Designing a nanobody against a Spo0E-like protein

A site that mixes greasy and acidic side chains poses a chemical problem: a binder must cover the hydrocarbon without stranding charged groups away from water. Such a site, largely helical, lay on the target here, a Spo0E-like sporulation regulatory protein from Tepidibacillus. All the structures and outcomes below were computed, and none was measured.

Target sequence: MSTPIYDKKKQLQYIKDKLQLITYMVNQIDSDSIELEDFQYLAEELKDLLVKTNMFHFRNETVQKEKGVPVK

Starting nanobody (VHH): QVQLQESGGGLVQAGGSLTLSCAVSGLTIRYFAMGWFRQAPGKEREFVAAISGRDGSTYYTDSVKGRFTISRDNAKNTVFLQMNSLKPEDTAVYYCAASFTGRKSGEITFTPEDYWGQGTQVTVSS

Here is the predicted structure of the unmutated complex.
């Protein structure tokens, strides 16, 4: 569940926080004890990051269009 | 940013009950081992209860077995500690913790590098 984020600084912070989490998760996986579900969990977090990054791009593109319109 | 926020602590008489909650943001608790620890004044932080992220198995320190129950609500991303038959010896600050390690191939462990909450005070009066 997510609340839409339109502030570019908050959008960048979201990406940074997600990358920190993913890095922590990878660092916790011991190469001698890797299980298939570890890849599933990582894939879910990576997918969320990709989706959110695309939504940030879409939202910023929309704001750019509105900024260019002389009259509402 | 990952944040674990405990709540539900307070003052209660011996024999009473409290439910602690740990609301989590920034990570999905389903994937993690979740635990509760407590620290009484002048003592080391000690393990209370844990729930495995993979199979939902629960673990308790001996002094709370039969009285405390750890549970989780994955939809709310929240972990609970139901505390019944409270004793003055249960007085402590209770901390929630999250660790990505805690698989069937290894024992559940929590380290300072894992994620920890700020704690909630539980005081049990005689």
């Amino acid at each position: 569940m997510s609340t839409p984020i339109y502030d570019k600084k908050k959008q960048l912070q979201y990406i940074k926080d997600k990358l920190q989490l993913i890095t922590y998760m990878v660092n916790q996986i011991d190469s001698d004890s890797i299980e298939l579900e570890d890849f599933q969990y990582l894939a879910e977090e990576l997918k969320d990051l990709l989706v959110k990054t695309n939504m940030f791009h879409f939202r910023n593109e929309t704001v750019q269009k509105e900024k260019g319109v002389p009259v509402k | 940013q990952v944040q674990l926020q405990e709540s539900g602590g307070g003052l209660v008489q011996a024999g009473g009950s409290l439910t602690l909650s740990c609301a989590v943001s920034g990570l999905t608790i389903r994937y993690f081992a979740m635990g509760w620890f407590r620290q009484a004044p002048g003592k080391e932080r000690e393990f209370v209860a844990a729930i495995s992220g993979r199979d939902g198995s629960t673990y308790y320190t001996d002094s709370v077995k039969g009285r405390f129950t750890i549970s989780r609500d994955n939809a709310k991303n929240t972990v609970f500690l139901q505390m019944n038959s409270l004793k003055p010896e249960d007085t402590a600050v209770y901390y929630c913790a999250a660790s990505f390690t805690g698989r069937k191939s290894g024992e559940i462990t929590f380290t300072p590098e894992d994620y920890w909450g700020q704690g909630t005070q539980v005081t049990v009066s005689s």

Residues are numbered sequentially along each chain, without an antibody numbering scheme. The target offered Leu21, Tyr24, Met25, Ile29 and Tyr41 alongside the acids Glu35, Glu37, Asp38, Glu44, Glu45 and Asp48. The nanobody met it mainly through its three binding loops, CDR1 to CDR3. Every mutation was made in the nanobody, and each trial was compared with the parent, meaning the best design up to that point.

1. Threonine 101 in CDR3, which rested against the target's Gln28, was changed to arginine. The mutation was predicted to be beneficial, and it was carried forward. Arginine touched the same glutamine and formed no new salt bridge in this model, so the contacts did not explain the gain. Added positive charge near an acidic surface may have helped.

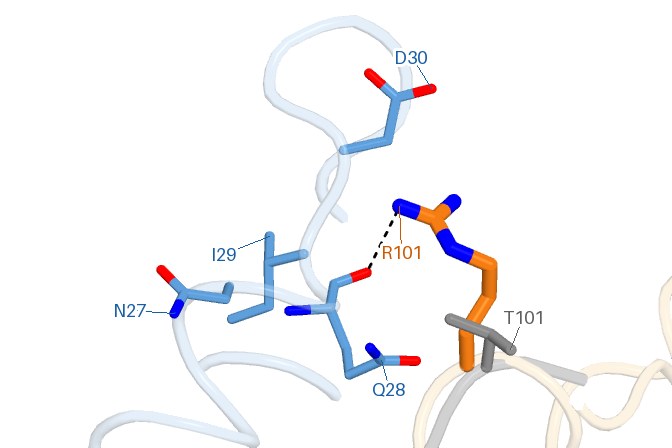
Threonine 101 to arginine near target Asn27, Gln28, Ile29 and Asp30, with the old side chain in gray, the new one in orange and target residues in blue. Throughout, dashed lines are the polar contacts of just the one model drawn; the description keeps to bonds found in a majority of the models.

2. Tyrosine 115 to glutamate altered a CDR3 residue that lay against the target's Leu21 and Tyr24. This variant was predicted to bind far worse and was set aside. It could not be placed reliably on the target. Glutamate probably suited the spot poorly because it removed a ring from a hydrophobic patch and brought negative charge to an acidic site.

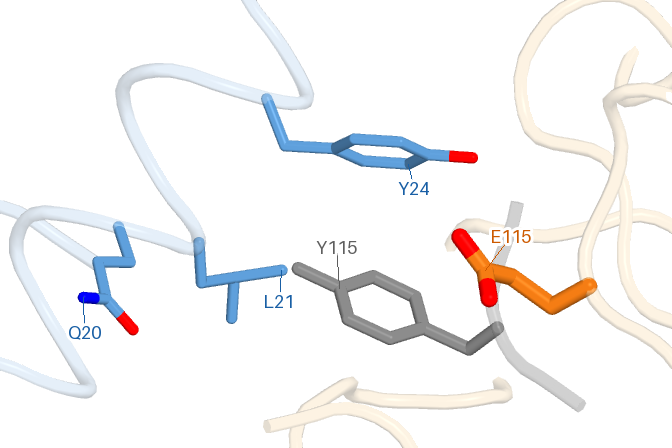
Tyrosine 115 to glutamate, with target Gln20, Leu21 and Tyr24.

3. Two CDR3 mutations came together, alanine 98 to glutamate and arginine 103 to lysine. The alanine had only grazed the target's Tyr24, while the arginine had formed a salt bridge with its Asp38 and touched its Tyr41. The pair was predicted to be strongly deleterious and was dropped. No dependable binding arrangement emerged. Lysine preserved the positive charge, which made the new acid the likelier culprit, but the effects were not separated.

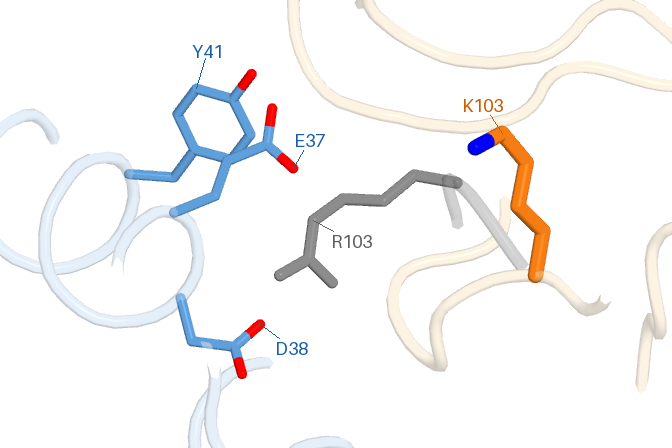
Arginine 103 to lysine, with the variant laid onto the parent's pose beside target Glu37, Asp38 and Tyr41.

4. Glycine 53 in CDR2, which had no lasting contact with the target, became arginine. The design was predicted to bind better and became the parent. Arg53 formed salt bridges with the target's Glu35 and Asp38 and lay along its Glu37 and Tyr41. Elsewhere, the nanobody's Phe100 reached target Asp38, and its Tyr31 lost a hydrogen bond to target Glu44. A long, positively charged side chain apparently let an unused position engage the acidic cluster.

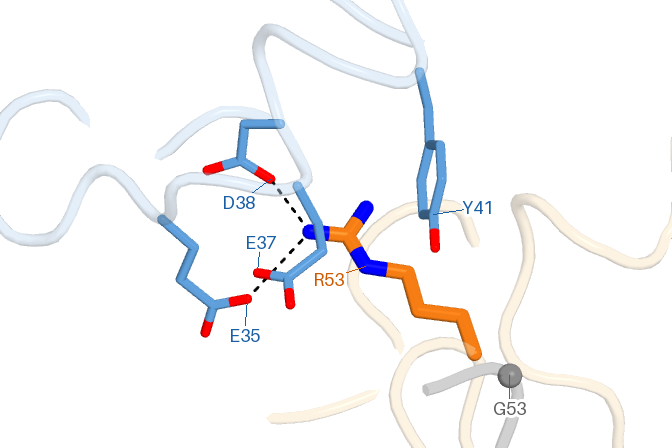
Glycine 53 to arginine, with target Glu35, Glu37, Asp38 and Tyr41.

5. Arginine 53 to asparagine next replaced the residue bridging to the target's Glu35 and Asp38. The change was predicted to be deleterious, so arginine stayed. Asparagine merely brushed target Tyr41, and new bonds from the nanobody's Arg30 and Tyr31 to target Glu44 did not compensate. Together with the glycine comparison, this suggested that the position rewarded reach and positive charge, which a short amide could not supply.

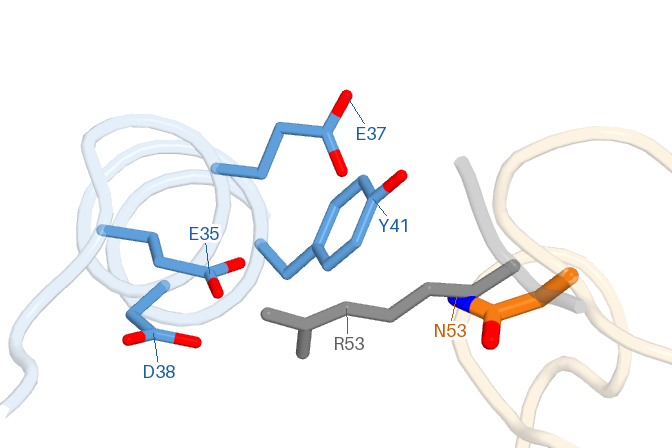
Arginine 53 to asparagine, with target Glu35, Glu37, Asp38 and Tyr41.

6. Phenylalanine 100 to glutamine was combined with arginine 101 to asparagine in CDR3. Phe100 had nestled among the target's Tyr24, Met25, Gln28, Ile29, Asp38 and Tyr41, with a backbone hydrogen bond to Tyr24. Arg101, in this parent, bridged to target Glu35 and Asp38, touched Gln28 and hydrogen-bonded to the backbone of Ser33. The variant was predicted to bind much worse and was discarded. Gln100 kept the backbone bond but lost Ile29, Asp38 and Tyr41, while Asn101 made only a hydrogen bond to Gln28. Lost packing and lost charge could both have contributed.

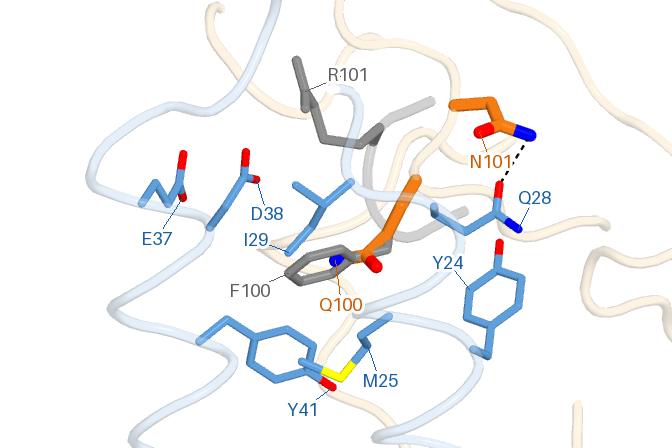
Phenylalanine 100 to glutamine and arginine 101 to asparagine, with target Tyr24, Met25, Gln28, Ile29, Glu37, Asp38 and Tyr41.

7. Leucine 27 to alanine in CDR1 accompanied phenylalanine 100 to leucine. Leu27 had touched the target's Leu21, and Phe100 had occupied the hollow between its Tyr24 and Tyr41. These mutations were predicted to be highly deleterious, and neither was retained. Ala27 still met Leu21, but Leu100, like glutamine, fell short of target Ile29, Asp38 and Tyr41. Hydrophobicity alone perhaps could not replace the ring, although the smaller residue at 27 may have shared the blame.

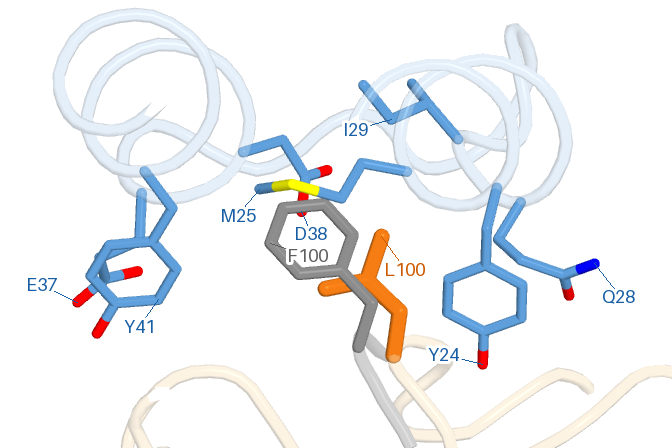
Phenylalanine 100 to leucine, with target Tyr24, Met25, Gln28, Ile29, Glu37, Asp38 and Tyr41.

8. Tyrosine 31 in CDR1, which spanned the target's Tyr41, Glu44 and Glu45, was changed to proline. The result was predicted to bind worse, and the parent stood. Proline retained only Tyr41, and the nanobody's neighboring Phe32 lost touch with target Met25. Proline was probably too short to reach the glutamates, and its constrained backbone may also have disturbed the loop.

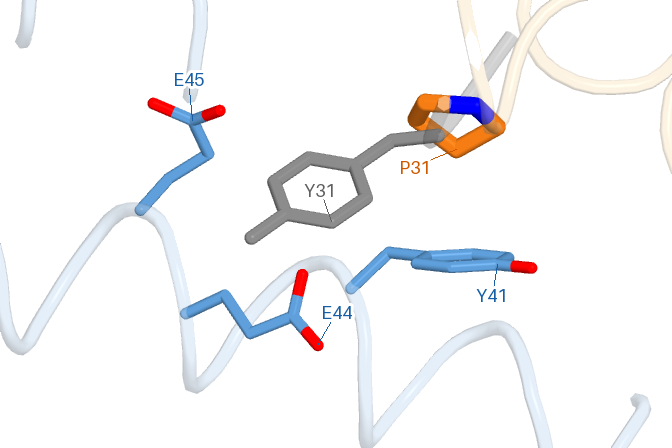
Tyrosine 31 to proline, with target Tyr41, Glu44 and Glu45.

9. Tyrosine 115 to phenylalanine removed the hydroxyl from the ring beside the target's Leu21 and Tyr24. The mutation was predicted to be neutral and was not adopted. Phenylalanine kept both contacts. Set beside the glutamate result, this implied that the ring did the useful work and the hydroxyl added little.

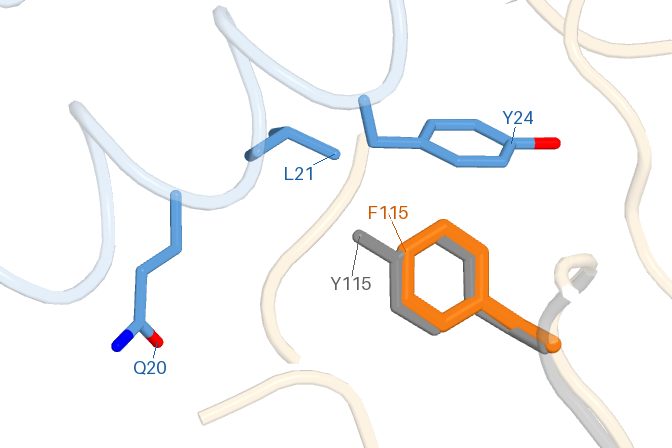
Tyrosine 115 to phenylalanine, with target Gln20, Leu21 and Tyr24.

10. Phenylalanine 100 to tryptophan was paired with tyrosine 115 to glycine. Both original rings had contacted the target's Tyr24, with Phe100 also reaching Tyr41 and Tyr115 covering Leu21. This design was predicted to bind far worse and went no further. Its position on the target was left uncertain. Tryptophan may have crowded the hollow, or glycine may have left the hydrophobic patch bare, and the trial could not distinguish these causes.

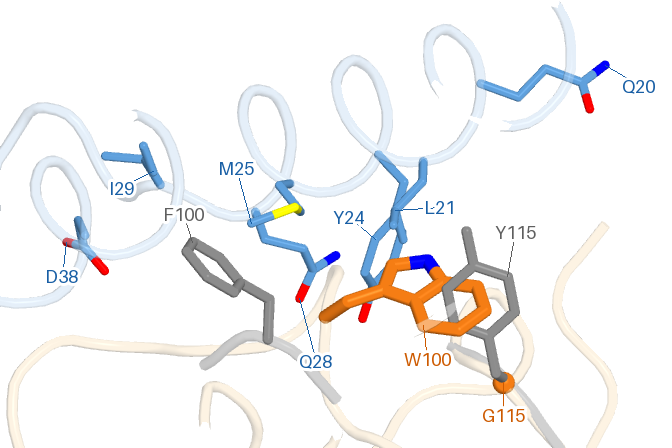
Phenylalanine 100 to tryptophan and tyrosine 115 to glycine, with the variant laid onto the parent's pose beside target Gln20, Leu21, Tyr24, Met25, Gln28, Ile29 and Asp38.

11. Tyrosine 31 to tryptophan came with phenylalanine 100 to isoleucine. Both old residues had touched the target's Tyr41, with Tyr31 extending to Glu44 and Glu45 and Phe100 to Met25 and Asp38. The combination was predicted to be strongly deleterious and was rejected. Trp31 left those glutamates for target Glu37 and Gln40, while Ile100 lost Met25 and Asp38. The nanobody's Arg53 also stopped lying against target Glu37 and Tyr41. Either altered shape could have upset the packing.

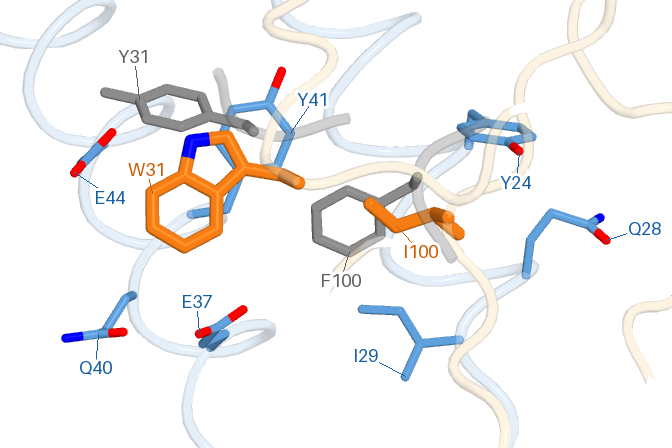
Tyrosine 31 to tryptophan and phenylalanine 100 to isoleucine, with target Tyr24, Gln28, Ile29, Glu37, Gln40, Tyr41 and Glu44.

12. Glycine 26 to isoleucine in CDR1 was tried with serine 99 to glycine in CDR3. Gly26 had skimmed the target's Leu21, and Ser99 its Tyr24 and Gln28. Together the mutations were predicted to be neutral, leaving the parent unchanged. Ile26 gained contacts with target Tyr14, Asp17 and Lys18, including a backbone hydrogen bond to Lys18, while Gly99 only grazed Tyr24. Extra contacts at the rim thus brought no net gain, possibly because they stayed exposed to water.

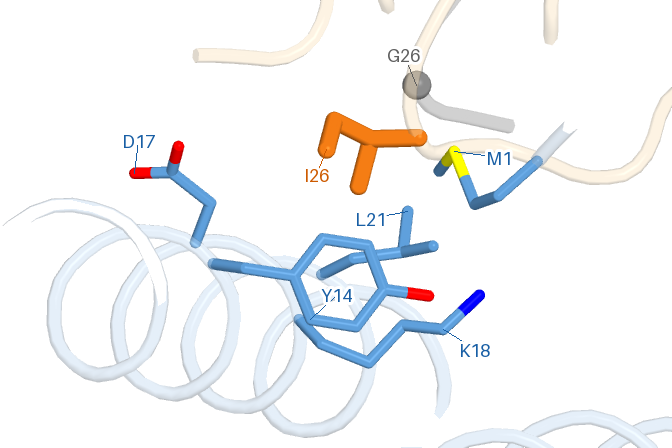
Glycine 26 to isoleucine, with target Met1, Tyr14, Asp17, Lys18 and Leu21.

13. Tyrosine 31 to arginine was combined with serine 99 to glycine. The tyrosine had lain across the target's Tyr41, Glu44 and Glu45, and the serine had lightly touched its Tyr24 and Gln28. The variant was predicted to bind better, and both mutations passed into the parent. Arg31 preserved the tyrosine's packing and added salt bridges to target Glu44, Glu45 and Asp48, while the nanobody's Arg30 also bridged to Glu44. Gly99 again made little contact. Charge pairing was a plausible explanation, but neither mutation was tested alone.

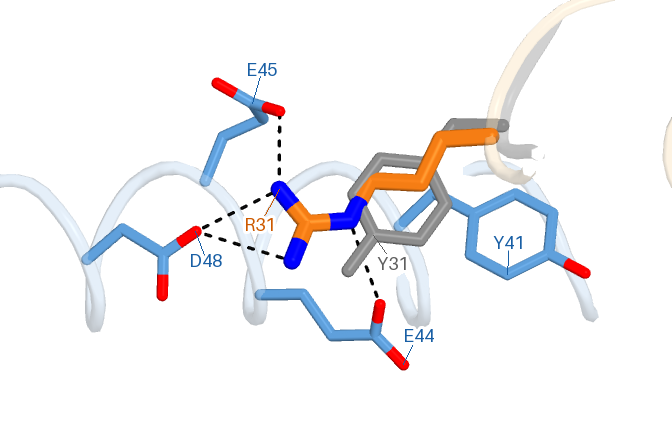
Tyrosine 31 to arginine, with target Tyr41, Glu44, Glu45 and Asp48.

14. Alanine 98, in glancing contact with the target's Tyr24, became asparagine. This single mutation was predicted to be severely deleterious, and alanine was kept. Asparagine hardly touched Tyr24 either, but the nanobody's Phe100 lost target Tyr41. The contacts did little to explain so large an effect. A bigger, polar residue may have distorted the base of CDR3, which would also fit the earlier glutamate variant.

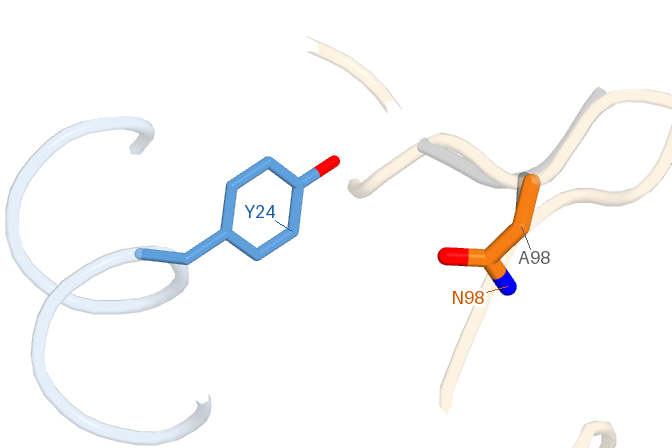
Alanine 98 to asparagine, with target Tyr24.

15. Tyrosine 115 to phenylalanine was repeated in the newer parent, where the tyrosine still covered the target's Leu21 and Tyr24. The design was predicted to bind about as well, and tyrosine remained. Both contacts survived, and the nanobody's Arg103 gained a salt bridge to target Glu35 without evident benefit. Again the hydroxyl appeared dispensable.

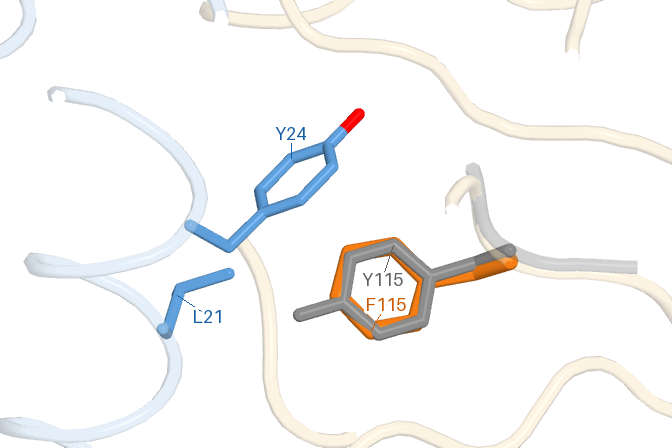
Tyrosine 115 to phenylalanine, with target Leu21 and Tyr24.

16. Phenylalanine 32 in CDR1, seated against the target's Leu21 and Met25, was changed to tryptophan. The variant was predicted to bind much worse and was not kept. Tryptophan held both contacts and added target Tyr24, but the nanobody's Leu27 lost target Leu21, and its Arg31 no longer lay against target Glu45. The larger ring probably displaced its neighbors.

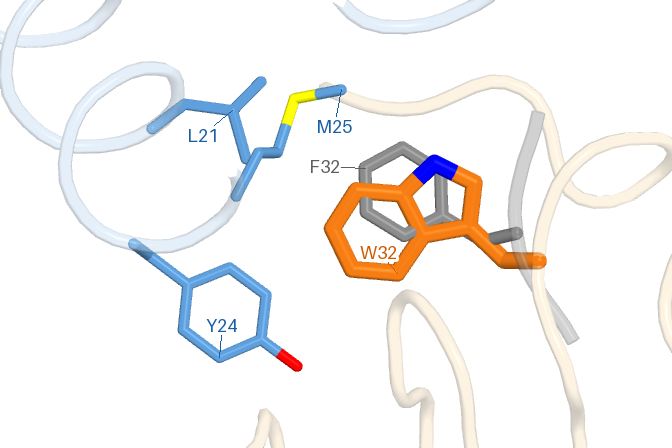
Phenylalanine 32 to tryptophan, with target Leu21, Tyr24 and Met25.

The best design overall came from trial 13. It carried tyrosine 31 to arginine, glycine 53 to arginine, serine 99 to glycine and threonine 101 to arginine. It was predicted to bind far better than the starting nanobody, and its interface was modelled with confidence.

Final nanobody: QVQLQESGGGLVQAGGSLTLSCAVSGLTIRRFAMGWFRQAPGKEREFVAAISRRDGSTYYTDSVKGRFTISRDNAKNTVFLQMNSLKPEDTAVYYCAAGFRGRKSGEITFTPEDYWGQGTQVTVSS

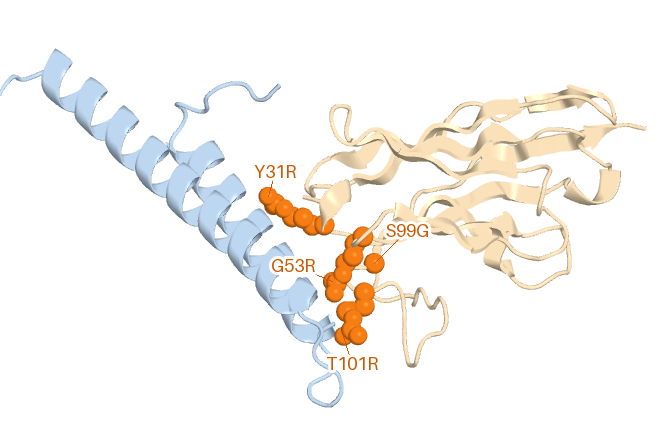
The whole final complex, with the target in pale blue, the nanobody in pale orange and the side chains that differ from the start as orange spheres.

For this target, the predictions favored a closely fitted hydrophobic center bordered by positive charge. The nanobody's Phe100 filled the hollow lined by target Tyr24, Met25, Ile29 and Tyr41, and every variant replacing it fared far worse, though always with a second mutation. Nanobody Leu27, Phe32 and either tyrosine or phenylalanine at 115 covered the patch around target Leu21. At the border, the predictions favored long basic side chains: nanobody Arg53 and Arg101 facing target Glu35 and Asp38, Arg54 facing Glu37, and Arg30 and Arg31 facing the region of Glu44, Glu45 and Asp48. They argued against new acids near the hydrophobic center, larger polar residues at 98, tryptophan at 32, and short side chains at 31 or 53 that could not reach the target's carboxylates.